The target is a lipocalin-like domain-containing protein from Bacteroidia.

Target sequence: MDLTGKWRYIENYGYGVAEGELYLKQKGQMLAGRIVFTDKVEGESSYMIQEFLKGELEGRKVRLEAVEFDIIHSEFPITYQLDHWFGLLVDDNTIKGVSKDGQGVEGYFEFEKVATSLPMEI

Starting minibinder sequence: NKPSLVEVFELLEAPVVEAEEKLKELEEKGQDGPDGRNAVLKELQKKGDAVIAKNKHDPPGAIKYLRSMMKQVIASLRQ

The predicted pose of the binder on its target:
């Protein structure tokens, strides 16, 4: 089972939605990657963030945590806290689970694999 | 008692791992016919429903999402 690839990302955390792409590379049980997404909070302009990730795959259990972030686009100054994803590989191409940020805001998410190869700049 | 969404999700992982182990045991014993596998997966469904019922409110849609996730896991294990 190899999670290396490009994944579509969507998450709902109640008052907002995140949509984007996840790029994973797997070596053994270790995961490294990058997620780029637009975050849309109700009643506010959206913003775009990139996070660098580390994590693990154990059986079907997927754990990812952000270790660094960049604000790609925002109409206002924002402070963002690093996310954690708690996932379950429901089949070879789908990871589903829940997330938590540094403030304790929780959401539910899905990663859906869309390619098995990665761009060279990953 | 109101476990967080993350706590509920982590409680769902345990019965999934348990069901996978039971299915492997049935296969090793030559007892993995449809009835044996269905009994394991029915118990997984029951345990999953009980855990999910503990998280009813946050965020909206989470209960439906977790039930759908468990249905997909069960379908994957049935194959």
């Amino acid at each position: 089972m190899d999670l290396t690839g490009k994944w579509r990302y969507i998450e709902n955390y109640g008052y907002g939605v995140a949509e984007g792409e996840l790029y994973l590379k797997q070596k053994g049980q270790m995961l490294a990657g990058r997620i780029v997404f637009t975050d849309k909070v109700e009643g506010e302009s959206s913003y775009m963030i990139q996070e660098f990730l580390k994590g693990e795959l154990e059986g079907r259990k997927v754990r990812l945590e952000a270790v660094e972030f960049d604000i790609i686009h925002s109409e206002f100054p924002i402070t963002y806290q690093l996310d954690h994803w708690f996932g379950l590989l429901v089949d070879d191409n789908t990871i589903k689970g829940v997330s938590k940020d540094g403030q304790g805001v929780e959401g539910y998410f899905e990663f859906e694999k869309v390619a098995t190869s990665l761009p060279m700049e990953i | 008692n109101k476990p967080s969404l993350v706590e509920v999700f982590e409680l769902l992982e345990a019965p999934v791992v348990e069901a996978e182990e039971k299915l492997k045991e049935l296969e090793e014993k030559g007892q993995d016919g449809p009835d044996g596998r269905n009994a394991v997966l029915k118990e997984l469904q029951k345990k999953g429903d009980a855990v999910i019922a503990k998280n009813k409110h946050d965020p909206p849609g989470a209960i439906k999402y977790l039930r759908s996730m468990m249905k997909q896991v069960i379908a994957s294990l049935r194959q």

All structures and binding effects described here are computed predictions, not measurements.

## Mutant 1: E20R

E20R, in the binder's first helix, is predicted to impair binding. Glu20 lies against target Arg60 and forms a salt bridge with it. Arginine keeps the contact but puts two positive charges together, which probably accounts for the loss. The starting design remains the template, the best design so far and the one that receives the next edit.

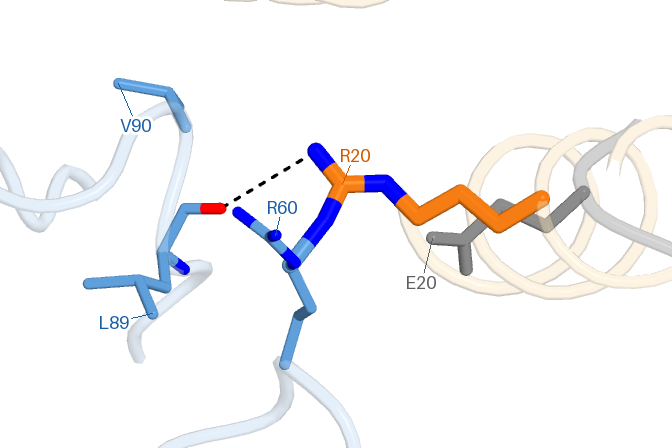
E20R beside target Arg60, Leu89 and Val90, with the old side chain in gray, the new one in orange and target residues in blue. Throughout, dashed lines are the polar contacts of just the one model drawn; only those that persist from model to model count as bonds in the text.

## Mutant 2: E10F

With E10F, also in helix 1, predicted binding is improved. Glu10 only grazes target Arg63 and Phe86, whereas phenylalanine settles against Phe86, and binder Glu13 gains a contact with target Leu88. An aromatic ring likely makes better use of this nonpolar surface than a carboxylate does. The edit joins the template.

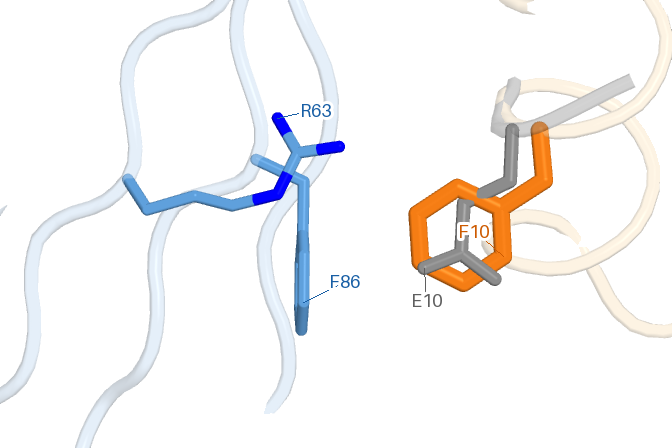
E10F with target Arg63 and Phe86.

## Mutant 3: E13D

E13D shortens an acidic side chain in helix 1, and the modelled interaction gets weaker. Glu13 touches target Lys61 and Leu88 and forms a salt bridge with Arg63. Aspartate pairs with Lys61 instead and loses the other two partners, while binder Val16, Val17 and Glu20 lose packing contacts. The charge is the same, so reach appears to matter. Glu13 stays.

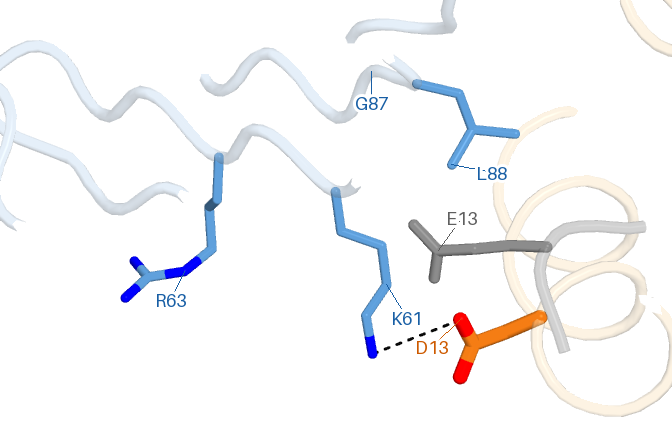
E13D among target Lys61, Arg63 and Leu88.

## Mutant 4: E20K

Under E20K, predicted binding is sharply reduced. The binder can no longer be placed reliably on the target, so the lysine's contacts are unknown. As with arginine, the likely cause is a positive charge replacing the salt-bridge partner of target Arg60. The template keeps Glu20.

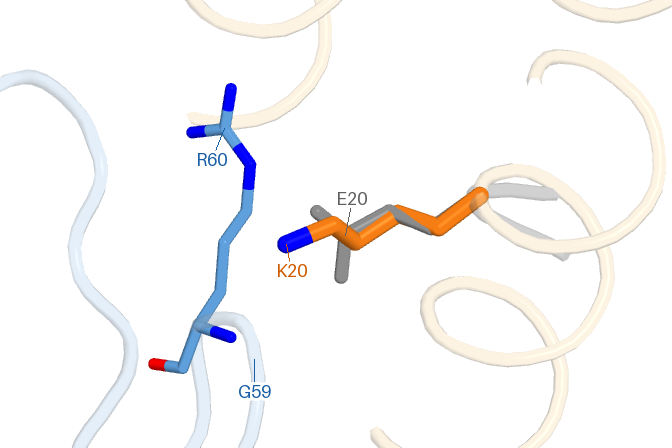
E20K laid onto the template's pose, near target Gly59 and Arg60.

## Mutant 5: V6K

V6K, near the start of helix 1, weakens the modelled interaction. Val6 nestles among target Phe86, Val98, Lys100 and Glu106. Lysine keeps the backbone hydrogen bond to Glu106 but packs only against Phe86, and binder Ser4 loses its own hydrogen bond to that glutamate. A compact nonpolar group seems to fit here better than a long charged one, and Val6 is retained.

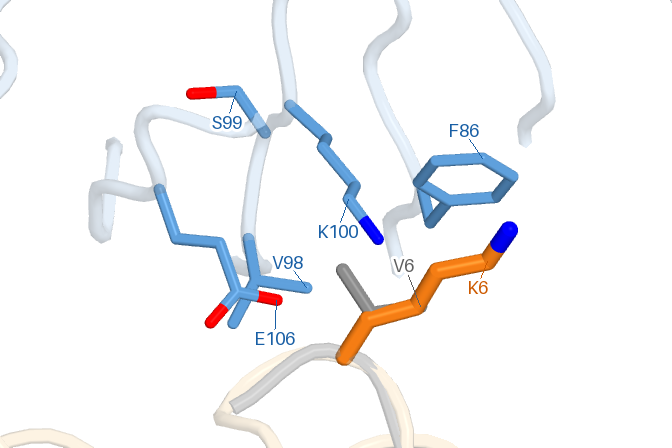
V6K with target Phe86, Val98, Lys100 and Glu106.

## Mutant 6: V16L

The helix 1 edit V16L is predicted to impair binding. Valine and leucine both rest on target Leu88, so the contacts do not explain the difference. The edit is dropped.

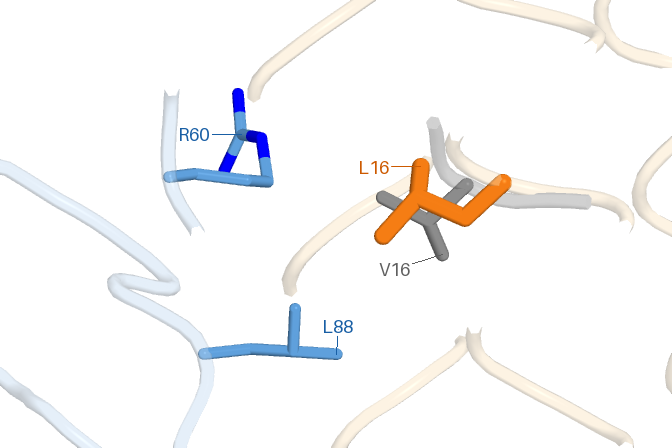
V16L next to target Arg60 and Leu88.

## Mutant 7: Y65H

With Y65H, in helix 3, the modelled interaction gets stronger. Like tyrosine, histidine lies against target Lys96 and Tyr108 and hydrogen-bonds to the backbone of Phe109. The new contact is a turn away, where binder Ser68 gains a hydrogen bond to target Lys96. The smaller ring may leave room for that bond to form. The template now carries E10F and Y65H.

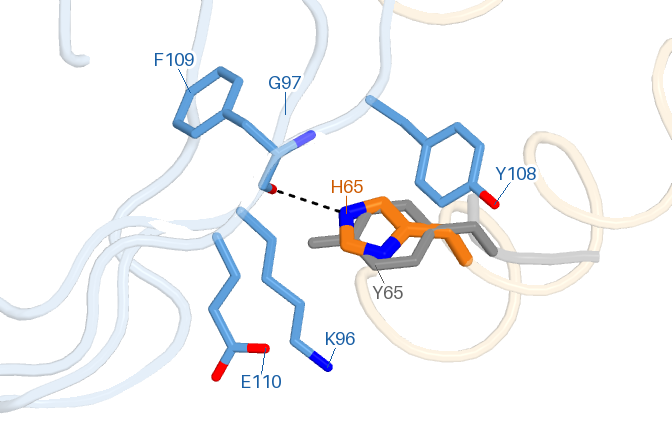
Y65H with target Lys96, Tyr108 and Phe109.

## Mutant 8: G61W

G61W, early in helix 3, leaves predicted binding essentially unchanged. Gly61 hardly meets target Tyr108, while tryptophan reaches target Asn12, Tyr13 and Gly14, and binder Leu66 picks up target Val98 and Tyr108. In exchange, binder Ala62 leaves Tyr108, and binder His65 loses both its contact with target Lys96 and its hydrogen bond to Phe109. The gains and losses plausibly cancel. Gly61 stays.

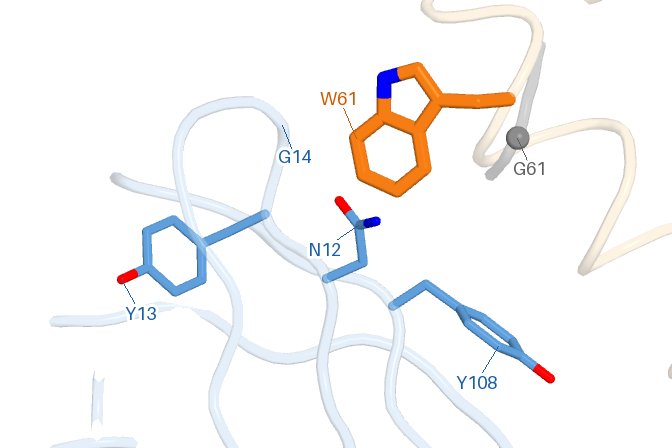
G61W with target Asn12, Tyr13, Gly14 and Tyr108.

## Mutant 9: V73E

V73E, in helix 3, is predicted to impair binding severely. Val73 sits against target Val90. Glutamate keeps that contact and adds a salt bridge to target Arg60, but the arginine loses its hydrogen bond from binder Ser76 and its packing with binder Leu77. The new ion pair apparently cannot repay those losses and the cost of a charge beside a nonpolar surface. The template keeps Val73.

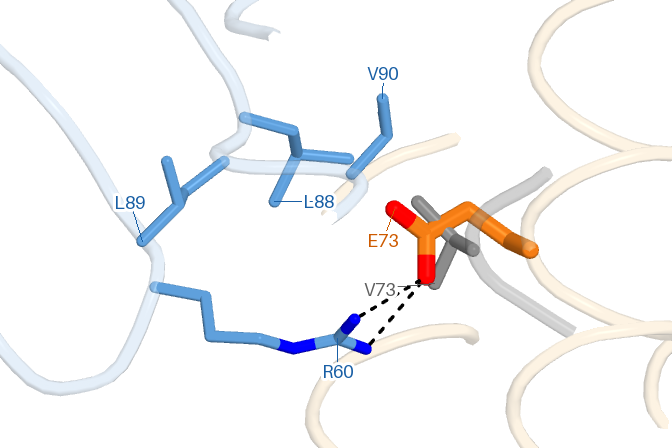
V73E near target Arg60, Leu88 and Val90.

## Mutant 10: H65F

After H65F, predicted binding is about the same. Phenylalanine retains histidine's packing with target Lys96 and Tyr108 and extends it to Gly97 and Phe109. Its ring cannot hydrogen-bond to the Phe109 backbone, however, and the bond from binder Ser68 to target Lys96 also disappears. Broader packing seems to offset the missing polar contacts. His65 remains in the template.

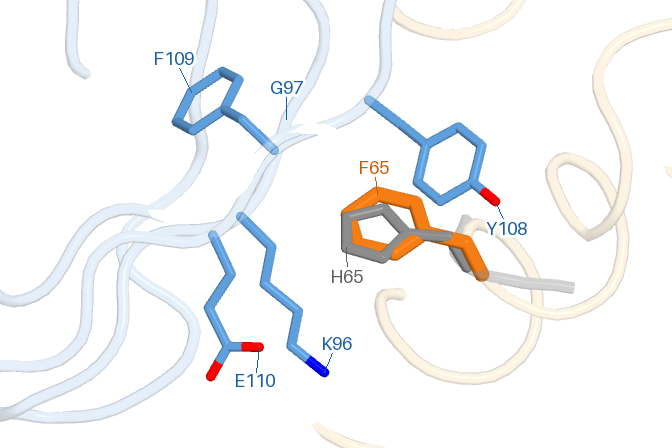
H65F with target Lys96, Gly97, Tyr108 and Phe109.

## Mutant 11: G61K

G61K makes no appreciable difference to the modelled interaction. Lysine lies along target Tyr108, which glycine only brushes, but the contact may be worth little once the cost of restraining a flexible side chain is paid. The edit is not carried forward.

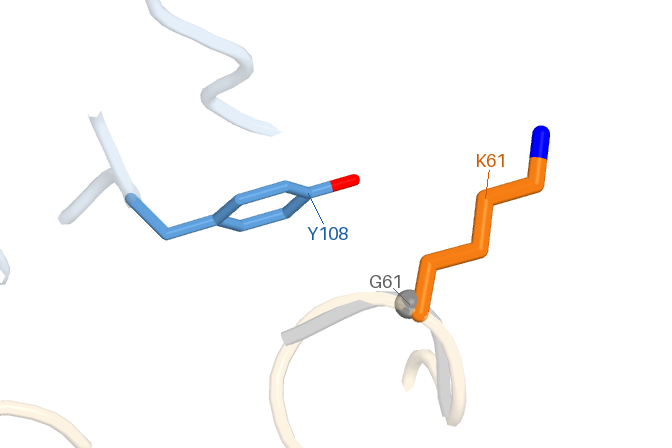
G61K beside target Tyr108.

## Mutant 12: M69G

M69G removes a side chain from the middle of helix 3, and predicted binding is reduced. Met69 packs against target Leu88 and Lys96, whereas glycine makes only glancing contact with Val90 and Lys96. The lost packing is the likely cause, and glycine's low helix propensity may add to it. Met69 is kept.

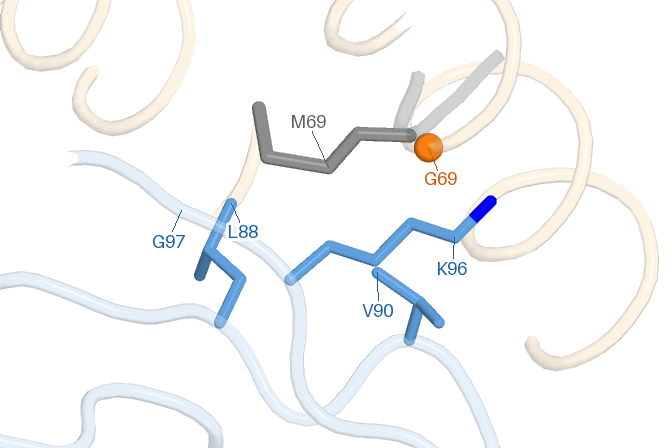
M69G with target Leu88, Val90 and Lys96.

## Mutant 13: V73I

With V73I, predicted binding is effectively unchanged. Isoleucine keeps valine's contact with target Val90 and also reaches Leu88, while binder Val16 loses its contact with that leucine. One nonpolar contact appears simply to replace another, and the template stays as it is.

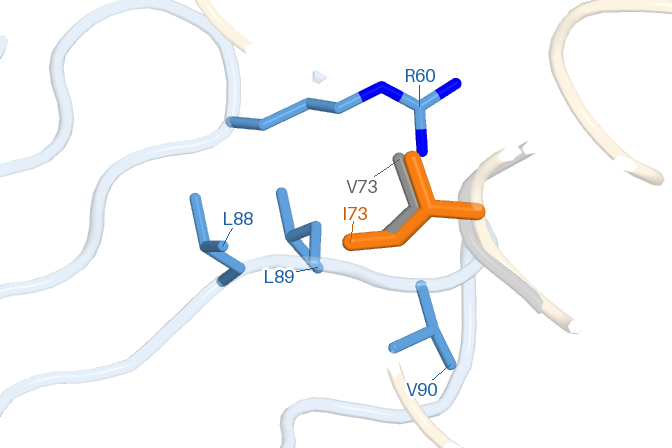
V73I next to target Leu88 and Val90.

## Mutant 14: L5K

L5K, at the start of helix 1, makes the modelled interaction weaker. Leu5 contacts target Val98, Glu106 and Gly107. Lysine trades Gly107 for Tyr108 and keeps the backbone hydrogen bond to Glu106. Elsewhere, binder Ser4 loses its hydrogen bond to target Glu106, and binder Glu13 comes away from target Leu88. New contacts from binder Leu66 and Val73, to target Tyr108 and Arg60 respectively, do not seem to compensate. The surface around Val98 probably prefers a nonpolar partner, and Leu5 stays.

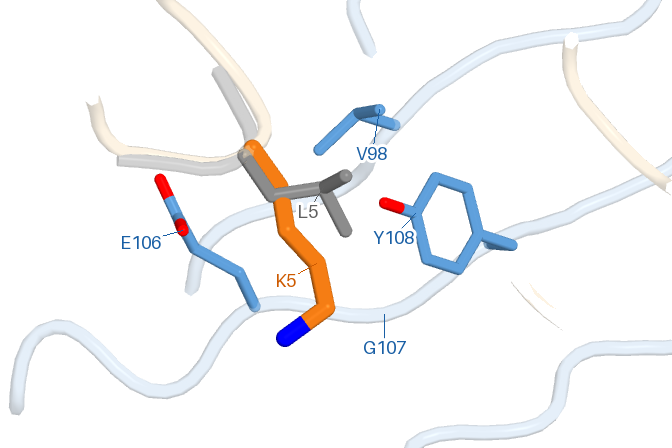
L5K with target Val98, Glu106, Gly107 and Tyr108.

## Mutant 15: F9T

F9T, in helix 1, greatly reduces predicted binding. Phe9 spans target Phe86, Gly87, Leu88, Gly97 and Val98, where the two strand glycines probably leave a hollow for its ring. Threonine scarcely reaches this surface. Binder Phe10 gains contacts with target Lys61, Arg63 and Gly87, but binder Ser4 and Leu5 both lose their hydrogen bonds to target Glu106, suggesting that the Phe9 ring also helps seat the end of the helix. The edit is discarded.

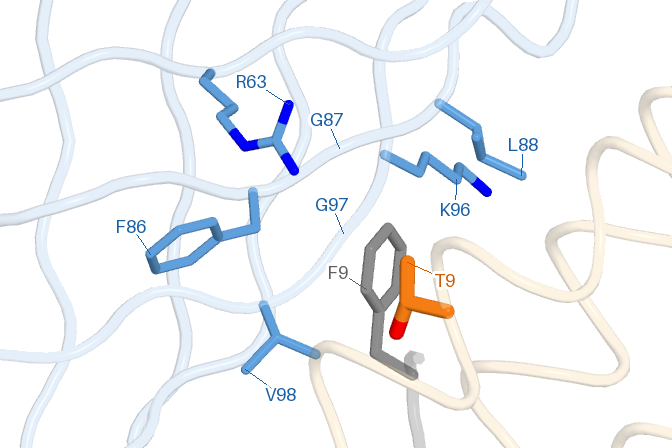
F9T with target Phe86, Gly87, Leu88, Gly97 and Val98.

## Mutant 16: F9D

With F9D, the modelled interaction gets much weaker. The ring's packing across the target strands is gone, and the binder adopts a different pose in which Asp9 forms a salt bridge with target Arg63. Taken with the threonine result, this suggests that a small polar group cannot replace the large nonpolar anchor. The template keeps Phe9.

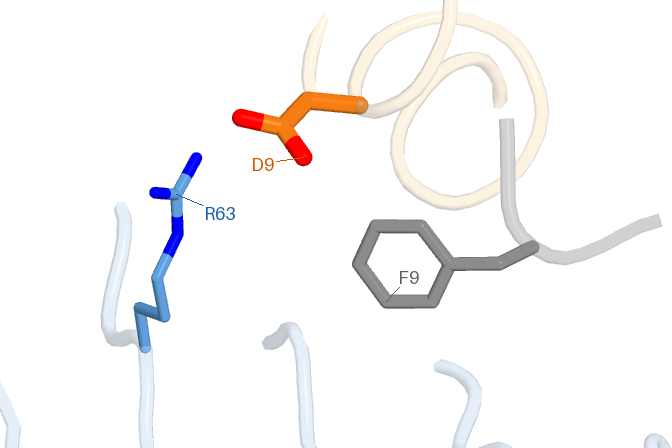
F9D near target Arg63, with the old binder laid onto the new pose.

## Mutant 17: V73Y

V73Y is predicted to impair binding. Tyrosine touches target Arg60 and Leu88 as well as valine's partner Val90, and binder Pro59 and Pro60 gain contacts around target Tyr108. In helix 1, however, Glu13 and Val16 lose target Leu88, and Val17 loses target Lys61. The bulky ring may win its contacts at the expense of that helix. Val73 is retained.

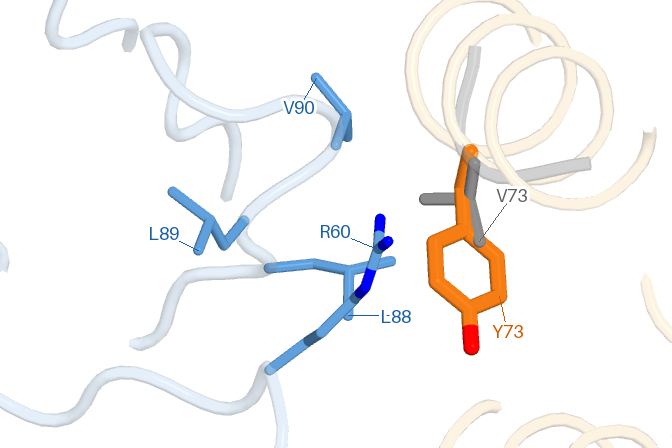
V73Y with target Arg60, Leu88 and Val90.

## Final design

The best design of the series is mutant 7, which carries E10F and Y65H. Its predicted binding is greatly improved over the start, and its interface is modelled with confidence.

Final sequence: NKPSLVEVFFLLEAPVVEAEEKLKELEEKGQDGPDGRNAVLKELQKKGDAVIAKNKHDPPGAIKHLRSMMKQVIASLRQ

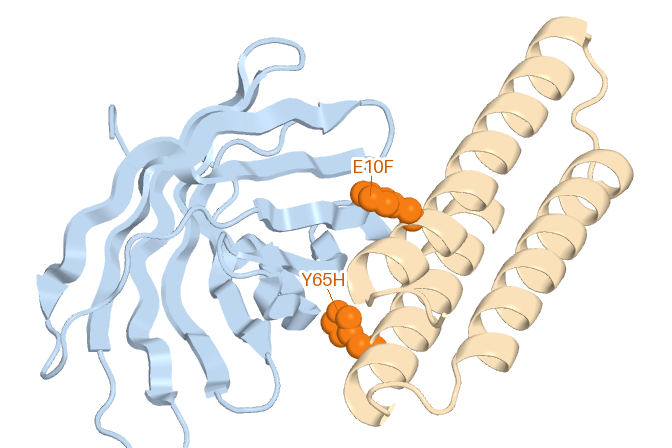
The final complex, with the target in pale blue, the binder in pale orange and the side chains changed by E10F and Y65H as orange spheres.

## What the target wants from a binder

The predictions favor nonpolar packing from helices 1 and 3 across the target's strands, around Phe86, Leu88, Val90 and Val98. On the binder, Phe9 appears to be the anchor, supported by a second aromatic ring at position 10 and by Leu5, Val6 and Met69. Size matters too: position 16 prefers valine to leucine, and position 73 accepts valine or isoleucine but fares worse with tyrosine.

Beside this patch, the models favor glutamates at binder positions 13 and 20, paired with target Arg63 and Arg60 respectively. Histidine at binder position 65 suits the surface at target Lys96 and Tyr108 better than tyrosine, and phenylalanine does about as well as histidine. Position 61 tolerates tryptophan or lysine without benefit.

The predictions argue against small polar residues at binder position 9, positive charge at 5, 6 or 20, a shorter acid at 13, glycine at 69 and glutamate at 73. They also suggest weighing any new contact, even a salt bridge, against the contacts it displaces.